# Reading a charged groove: a binder for a DMP19-family protein

How does a small helical protein hold on to a surface where basic and acidic side chains sit close together, interrupted by a few small or greasy patches? A charge that suits one neighbor can repel the next, and a nonpolar side chain has few places to rest. That is the problem posed by this target, a DNA mimic protein DMP19 C-terminal domain-containing protein from Opitutaceae. The binder is an 82-residue minibinder.

Every structure and every binding outcome here is computed from modeled complexes, not measured.

Target sequence: MNADLAMQRALDRLKRLGFAGLSEEEKTLAAIWHFESKVANAGFERYFKTVDGELARHAPAAFRAVEARTQAEIAEQANAVFGPGGVPTDPRLREQALRTLSDEARRTFDALERRYFESARDLEDRLARYLERHAPAAR

Starting binder sequence: GVTVKDIFKEVLKYKGDEPQLREFKEAMWDLNEAYEGSDDYKEKLKALEKLADDAEKKAKDPDTKAVFAKIKEAVQKLMAQQ

The predicted pose of the binder on its target:
Amino acid sequence: MNADLAMQRALDRLKRLGFAGLSEEEKTLAAIWHFESKVANAGFERYFKTVDGELARHAPAAFRAVEARTQAEIAEQANAVFGPGGVPTDPRLREQALRTLSDEARRTFDALERRYFESARDLEDRLARYLERHAPAAR
Amino acid sequence: GVTVKDIFKEVLKYKGDEPQLREFKEAMWDLNEAYEGSDDYKEKLKALEKLADDAEKKAKDPDTKAVFAKIKEAVQKLMAQQ
Repeated sequence: MNADLAMQRALDRLKRLGFAGLSEEEKTLAAIWHFESKVANAGFERYFKTVDGELARHAPAAFRAVEARTQAEIAEQANAVFGPGGVPTDPRLREQALRTLSDEARRTFDALERRYFESARDLEDRLARYLERHAPAAR
Repeated sequence: GVTVKDIFKEVLKYKGDEPQLREFKEAMWDLNEAYEGSDDYKEKLKALEKLADDAEKKAKDPDTKAVFAKIKEAVQKLMAQQ
């Protein structure tokens, strides 16, 4: 199964089973896909408005699993904007927090977005290696 | 080809007026929510092109003009792929 098919299957199973029903590999793929599809195209504010809270909470671990440590730090710092409780999993609470973002929080997201583009050159290669390590025969 | 990600990368190179950056980011949000290839997507691309063009014409600083020109060029390339 190639990377695109593995990603699509993970997203389909997320819809059917929810986050808790996914394997660790599926959680990793789904979290990174949501991060890429929103943060890289429209930034963190839109990402947090539209992502499942469980996937947002998982994004740092997902990037660590693919050895993308800089991206993991960026995701962790973005999540920390919500305070010590982390990203609210309740979408209404998350939306309320986003409506009340300070200018400082918005500037933090802007800086993290720029850092992401400066550092994200090898994510495709890291995902390919991750899938090779975790092919059906992987332990 | 040119992607939405390529355009956003160019937008993030603008480090000037925060309201202007916000306006670009909101246009990117609208574009990202539209279904690629739809009439709505094409309208969002045209709106983004106009925003970049207006910003380029308004800017006084040559380096700032160049940033907006690059955003406009990237948008025009993506529009041509539609």

On the target, Lys38, Arg46, Arg106, Arg107 and Arg114 supply positive charge, while Glu45, Asp110 and Glu113 supply negative charge. Ala40, Ala42, Gly43 and Phe117 offer less polar ground. The binder meets them with its first two helices and the loop between. Each candidate below changes the parent, meaning the best design so far.

## The first helix and the loop after it

What happens when p.Lys9Ala trims a long, charged side chain in the binder's first helix? Predicted affinity is essentially unchanged, so the parent stays. Lys9 rests against the target's Phe117, and Ala9 still does. The likely reason is that this contact needs little from the lysine's charge.

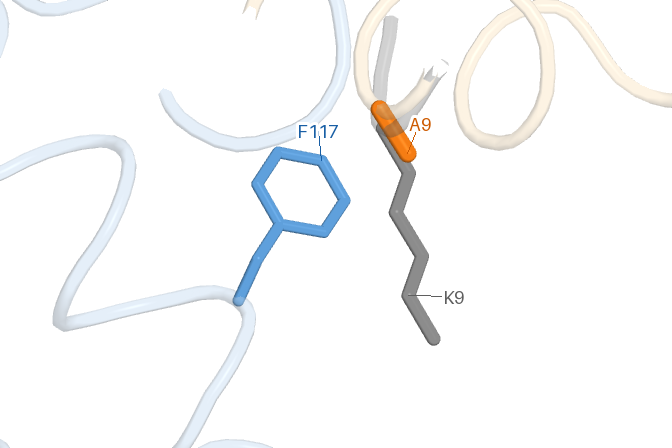
p.Lys9Ala beside the target's Phe117, with the old side chain gray, the new one orange and the target blue. Throughout, dashed lines are the polar contacts of just the one model drawn; the text follows the consensus of the predictions, so the two can differ.

In the loop, p.Lys15Glu reverses a charge close to the target's Arg114. Does it help? The candidate is predicted to bind far more weakly, and the parent is kept. Lys15 lies against Arg114 despite their like charges. Glu15 might be expected to attract that arginine, but the model gives it no reliable placement, so the contacts leave the loss unexplained.

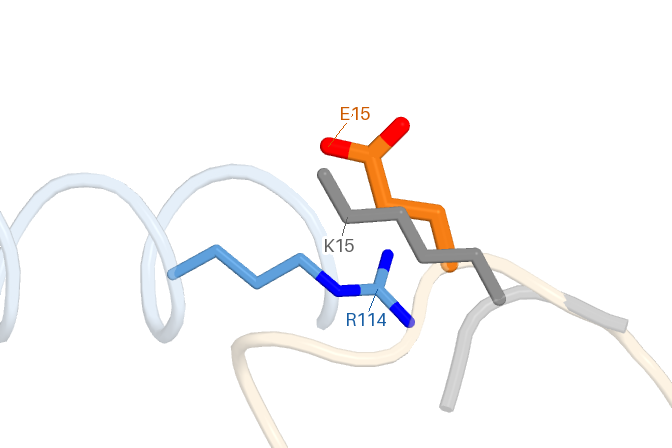
p.Lys15Glu laid onto the earlier design's pose, with the target's Arg114.

## The second helix and the start of the first

Two mutations now enter the second helix together: p.Glu18Arg and p.Leu21Phe. How does the pair fare? It underperforms the parent in silico and is set aside. Glu18 forms a salt bridge with the target's Arg107. Arg18 instead faces that residue with a like charge, though it gains a salt bridge to Asp110, against which Phe21 also packs. Repulsion at Arg107 may contribute, but the two mutations are not separated.

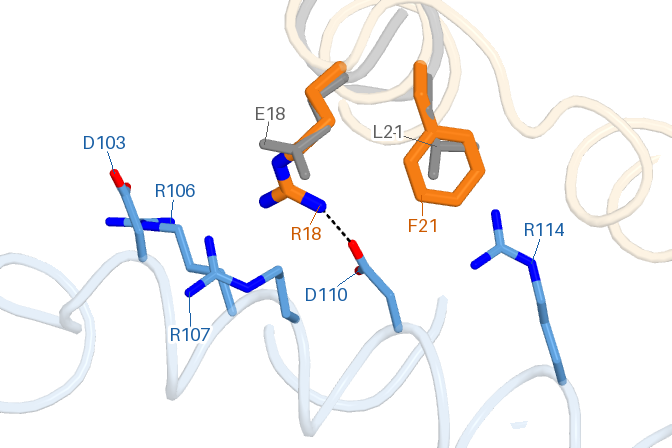
p.Glu18Arg and p.Leu21Phe near the target's Asp103, Arg106, Arg107, Asp110 and Arg114.

What if the first helix takes p.Phe8Leu and p.Lys9Glu at once? The predicted effect is strongly negative, and the parent remains. Phe8 lies against the target's Ala40, Asn41, Ala42, Gly43 and Phe117, while Lys9 touches Phe117. Neither replacement has a trustworthy modeled position. Losing the aromatic ring is one plausible cause, but this pair cannot show which mutation matters.

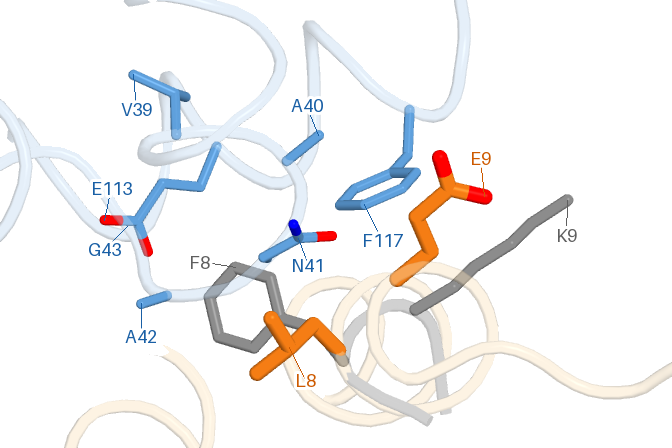
p.Phe8Leu and p.Lys9Glu laid onto the earlier design's pose, with the target's Val39 to Gly43, Glu113 and Phe117.

Next come p.Val4Gln in helix 1 and p.Glu33Asp in helix 2. Does this pair improve the parent? Yes: it outperforms it in silico and becomes the new parent. Gln4 keeps Val4's contact with the target's Asn41, now as a polar side chain beside a polar one. Asp33 keeps the salt bridge to Arg46 but gives up the one Glu33 made to Lys38; meanwhile the binder's Asn32 switches its hydrogen bond from Asn41 to Lys38. Polar matching at Gln4 may help, though the credit cannot be divided.

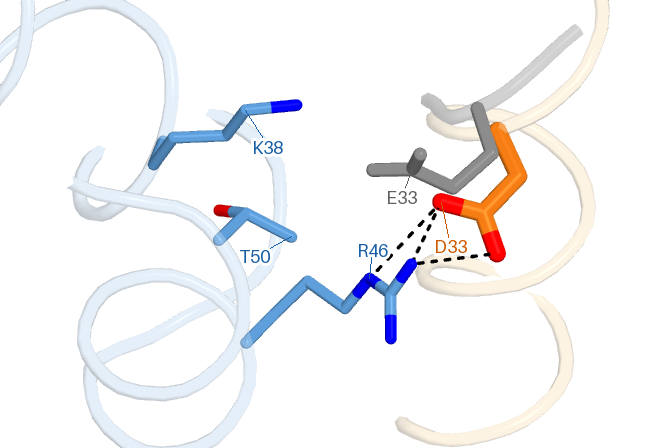
p.Glu33Asp near the target's Lys38, Arg46 and Thr50.

## Around the target's Arg114

Can the loop accept p.Tyr14Asp while helix 2 takes p.Lys25Arg? By the model, this candidate is much less likely to bind, and the parent stands. Tyr14 reaches Arg114 through a backbone hydrogen bond, and Lys25 forms salt bridges with the target's Asp110 and Glu113. Arginine preserves the positive charge, so charge alone does not predict trouble at 25. With neither new side chain confidently placed, the cause stays open.

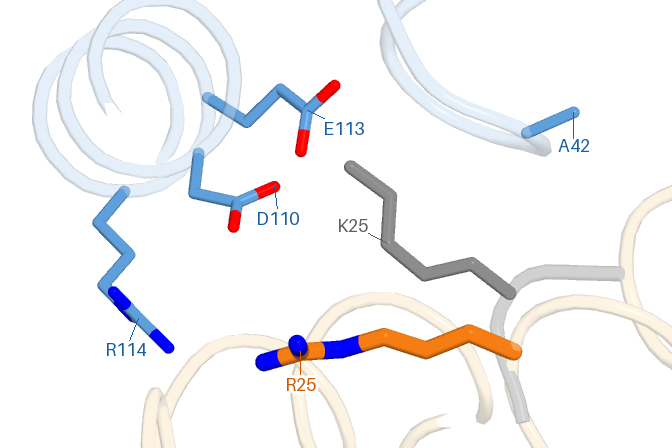
p.Lys25Arg laid onto the earlier design's pose, with the target's Ala42, Asp110, Glu113 and Arg114.

How about p.Lys5Arg in helix 1 together with p.Tyr14Lys in the loop? Predicted affinity falls sharply, so nothing carries forward. Arg5 reproduces Lys5's contacts: a salt bridge to the target's Glu36, packing on Ala40 and Phe117, and a backbone hydrogen bond to Asn41. Lys14 has no lasting contact with the target, and the backbone hydrogen bonds from positions 14 and 12 to Arg114 disappear. Adding positive charge near that arginine may be unfavorable, but the mutations remain untested singly.

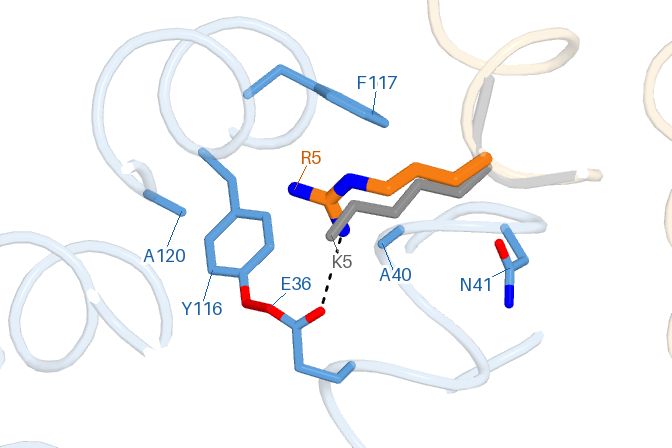
p.Lys5Arg near the target's Glu36, Ala40, Asn41, Tyr116, Phe117 and Ala120.

## Along the second helix, and beyond it

Does p.Asn32Thr, a single mutation in helix 2, preserve a polar contact? The candidate is predicted to bind much more weakly, and the parent is retained. Asn32 hydrogen-bonds to the target's Lys38 and packs on Ala42. Threonine is also polar but lacks the amide group, which may leave Lys38 poorly served; its own position is too uncertain to confirm this.

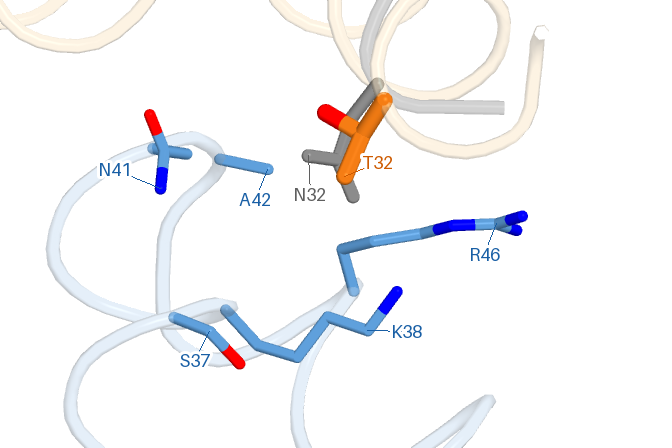
p.Asn32Thr near the target's Ser37, Lys38, Asn41, Ala42 and Arg46.

Suppose p.Tyr14Trp puts a larger aromatic in the loop while p.Lys25Phe puts another in helix 2. Is more ring surface useful? The model says the reverse, by a wide margin, and the parent survives. Phe25 cannot replace the salt bridges from Lys25 to the target's Asp110 and Glu113, a plausible source of loss. Still, neither newcomer is dependably positioned, and Trp14 may share the blame.

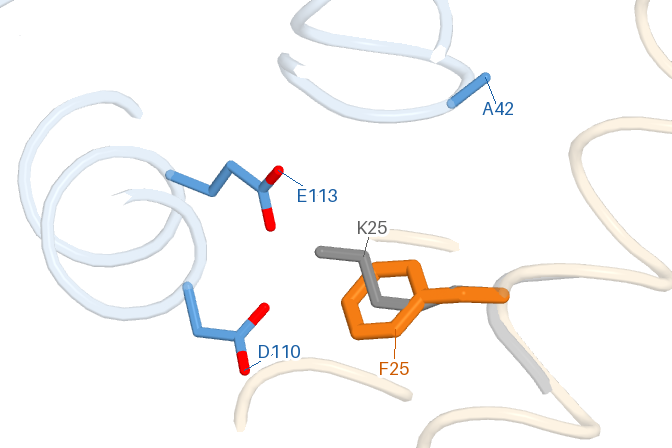
p.Lys25Phe laid onto the earlier design's pose, with the target's Ala42, Asp110 and Glu113.

What does p.Tyr41Phe do in the third helix? Almost nothing: the predicted outcome matches the parent's, which is not replaced. Neither Tyr41 nor Phe41 keeps a stable contact with the target, which fits the flat result. Elsewhere, the binder's Lys5 loses its salt bridge to Glu36 and comes near the like-charged Arg121, without a visible net cost.

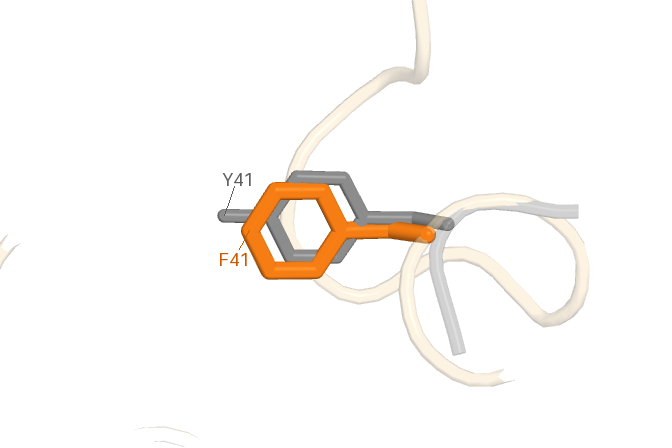
p.Tyr41Phe in the third helix, where no target residue is close enough to be drawn.

Position 33 returns with p.Asp33Ser. Can a small polar group stand in for the acid? It underperforms badly in silico, and the parent keeps Asp33. The salt bridge to the target's Arg46 is gone, and Ser33 has only marginal contact there. Losing negative charge beside an arginine is the likely reason, though Phe8 also loses its packing on Ala40.

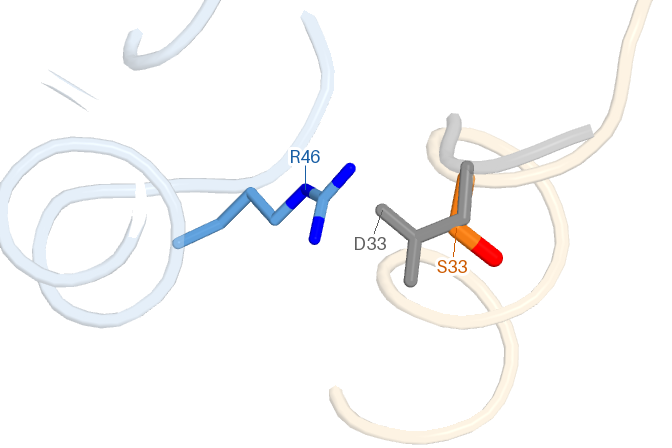
p.Asp33Ser beside the target's Arg46.

## The aromatic in helix 1

Could p.Phe8Trp, a bigger ring, work alongside p.Lys25Ile in helix 2? This candidate is predicted to bind far more weakly and is dropped. Ile25 cannot form Lys25's salt bridges to the target's Asp110 and Glu113, and Trp8 may be too large for Phe8's place. Both ideas are tentative, since neither side chain settles into a credible pose.

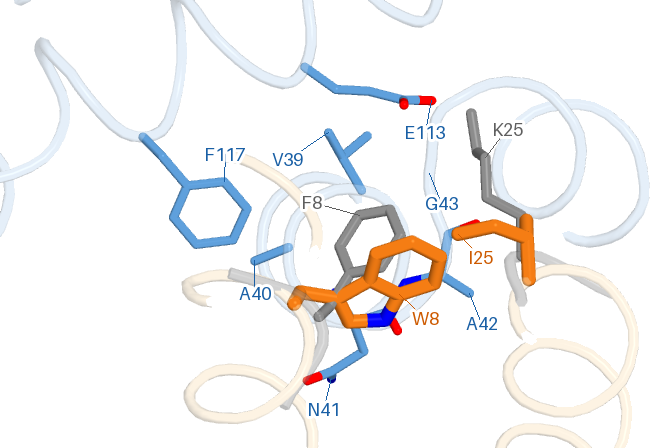
p.Phe8Trp and p.Lys25Ile laid onto the earlier design's pose, with the target's Val39 to Gly43, Glu113 and Phe117.

And p.Phe8Leu with no partner mutation? The predicted effect is again heavily negative, and the parent holds. This isolates a question left by the earlier pair: leucine at position 8 is enough, by itself, for a large predicted loss. Leucine is nonpolar but has no aromatic ring, so it probably cannot replace Phe8 against the target's Ala40 to Gly43 stretch and Phe117.

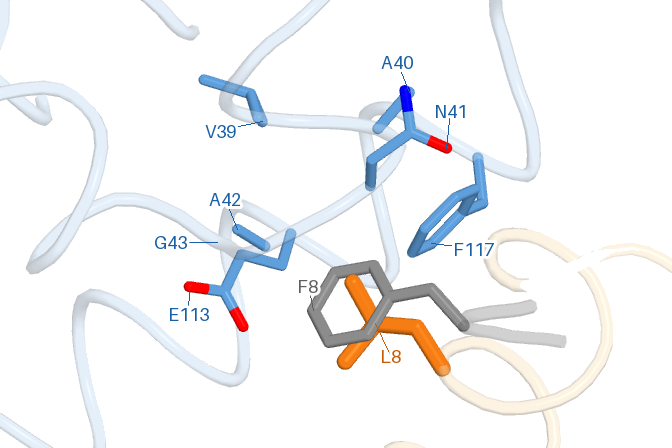
p.Phe8Leu near the target's Val39 to Gly43, Glu113 and Phe117.

## The charged face of helix 2

At position 32, p.Asn32Asp exchanges a neutral amide for an acid. Is the charge welcome? By the model this candidate is more likely to bind, and it becomes the parent. Asn32's hydrogen bond to the target's Lys38 gives way to salt bridges with Lys38 and Arg46, while packing on Ala42 persists. Negative charge between two basic residues probably outweighs what disappears elsewhere: Lys5's salt bridge to Glu36 and backbone hydrogen bond to Asn41, and Phe8's packing on Ala40.

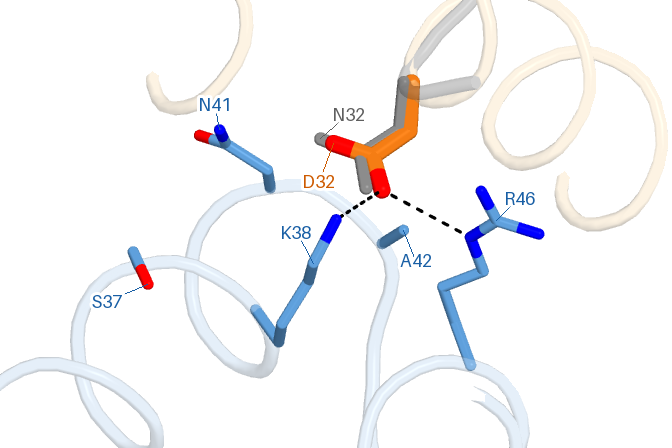
p.Asn32Asp near the target's Ser37, Lys38, Asn41, Ala42 and Arg46.

Now p.Trp29Arg replaces an aromatic with a positive charge, and p.Asp33Glu restores the starting residue at 33. What does the pair do? It is predicted to bind more tightly and is carried forward. Trp29 packs on the target's Ala42, Glu45 and Arg46 and hydrogen-bonds to Ala42's backbone; Arg29 keeps the packing on Glu45 and Arg46 and adds a salt bridge to Glu45. The binder's Arg22 moves its own salt bridge from Glu45 to Asp110. Glu33 packs on Arg46. Opposite charge at Glu45 may favor Arg29, but the gain belongs to the pair.

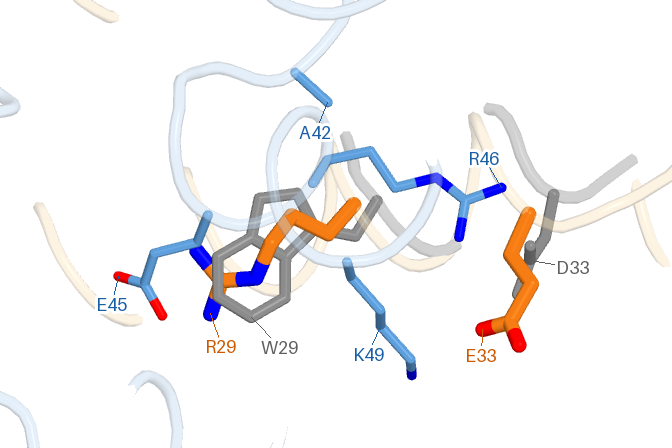
p.Trp29Arg and p.Asp33Glu near the target's Ala42, Glu45, Arg46 and Lys49.

## The first helix beside Phe117

With that parent, does p.Lys5Val make better use of a greasy neighbor? Predicted affinity stays level, so Lys5 is retained. Lys5 packs on the target's Ala40 and Phe117; Val5 does too, and adds Asn41. The binder's Met28 loses its contact with Ala42. A nonpolar side chain seems able to do this job about as well as the lysine.

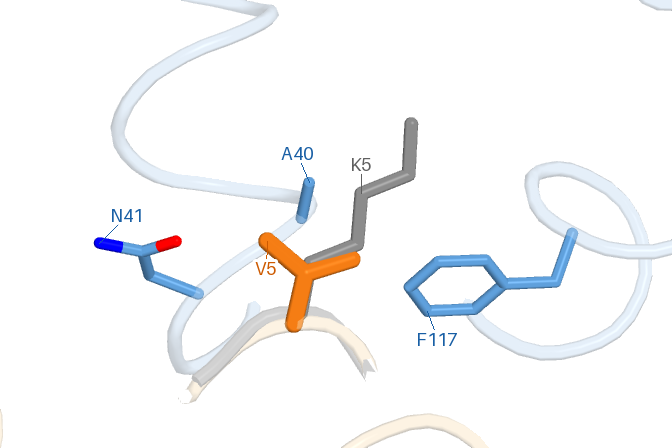
p.Lys5Val near the target's Ala40, Asn41 and Phe117.

The best design is therefore the parent carrying Gln4, Arg29 and Asp32, with Glu33 back as it began. It is predicted to bind far more tightly than the starting design.

Final binder sequence: GVTQKDIFKEVLKYKGDEPQLREFKEAMRDLDEAYEGSDDYKEKLKALEKLADDAEKKAKDPDTKAVFAKIKEAVQKLMAQQ

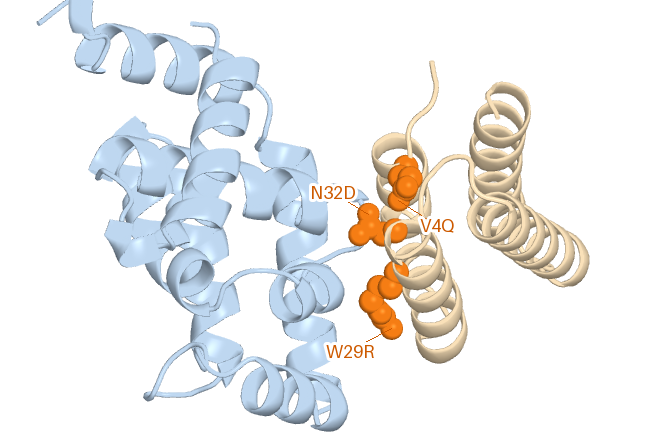
The whole final complex, target pale blue and binder pale orange, with the side chains that differ from the start as orange spheres.

## What this target wants from a binder

The predictions favor an aromatic anchor at binder position 8, specifically phenylalanine: leucine alone is costly, while tryptophan fails only in company with another mutation. Leu12 adds nonpolar contact with the target's Phe117. Positions 5 and 9 look more tolerant, since Val5 and Ala9 change little.

Along helix 2, charge should answer charge. An acid at 32 suits the target's Lys38 and Arg46, and an acid at 33 suits Arg46; threonine at 32 and serine at 33 are best avoided. Arginine at 29 can pair with Glu45, although its benefit is not isolated. Glu18 faces Arg107, and reversing its charge is a doubtful move.

Keeping Lys25 near Asp110 and Glu113, and Tyr14 in the loop by Arg114, is the cautious choice: every candidate altering either does much worse, but always with a second mutation. Lys15 also merits keeping, even though simple charge matching would suggest otherwise. That is the wider lesson: complementary charge is a good first guess here, not a guarantee.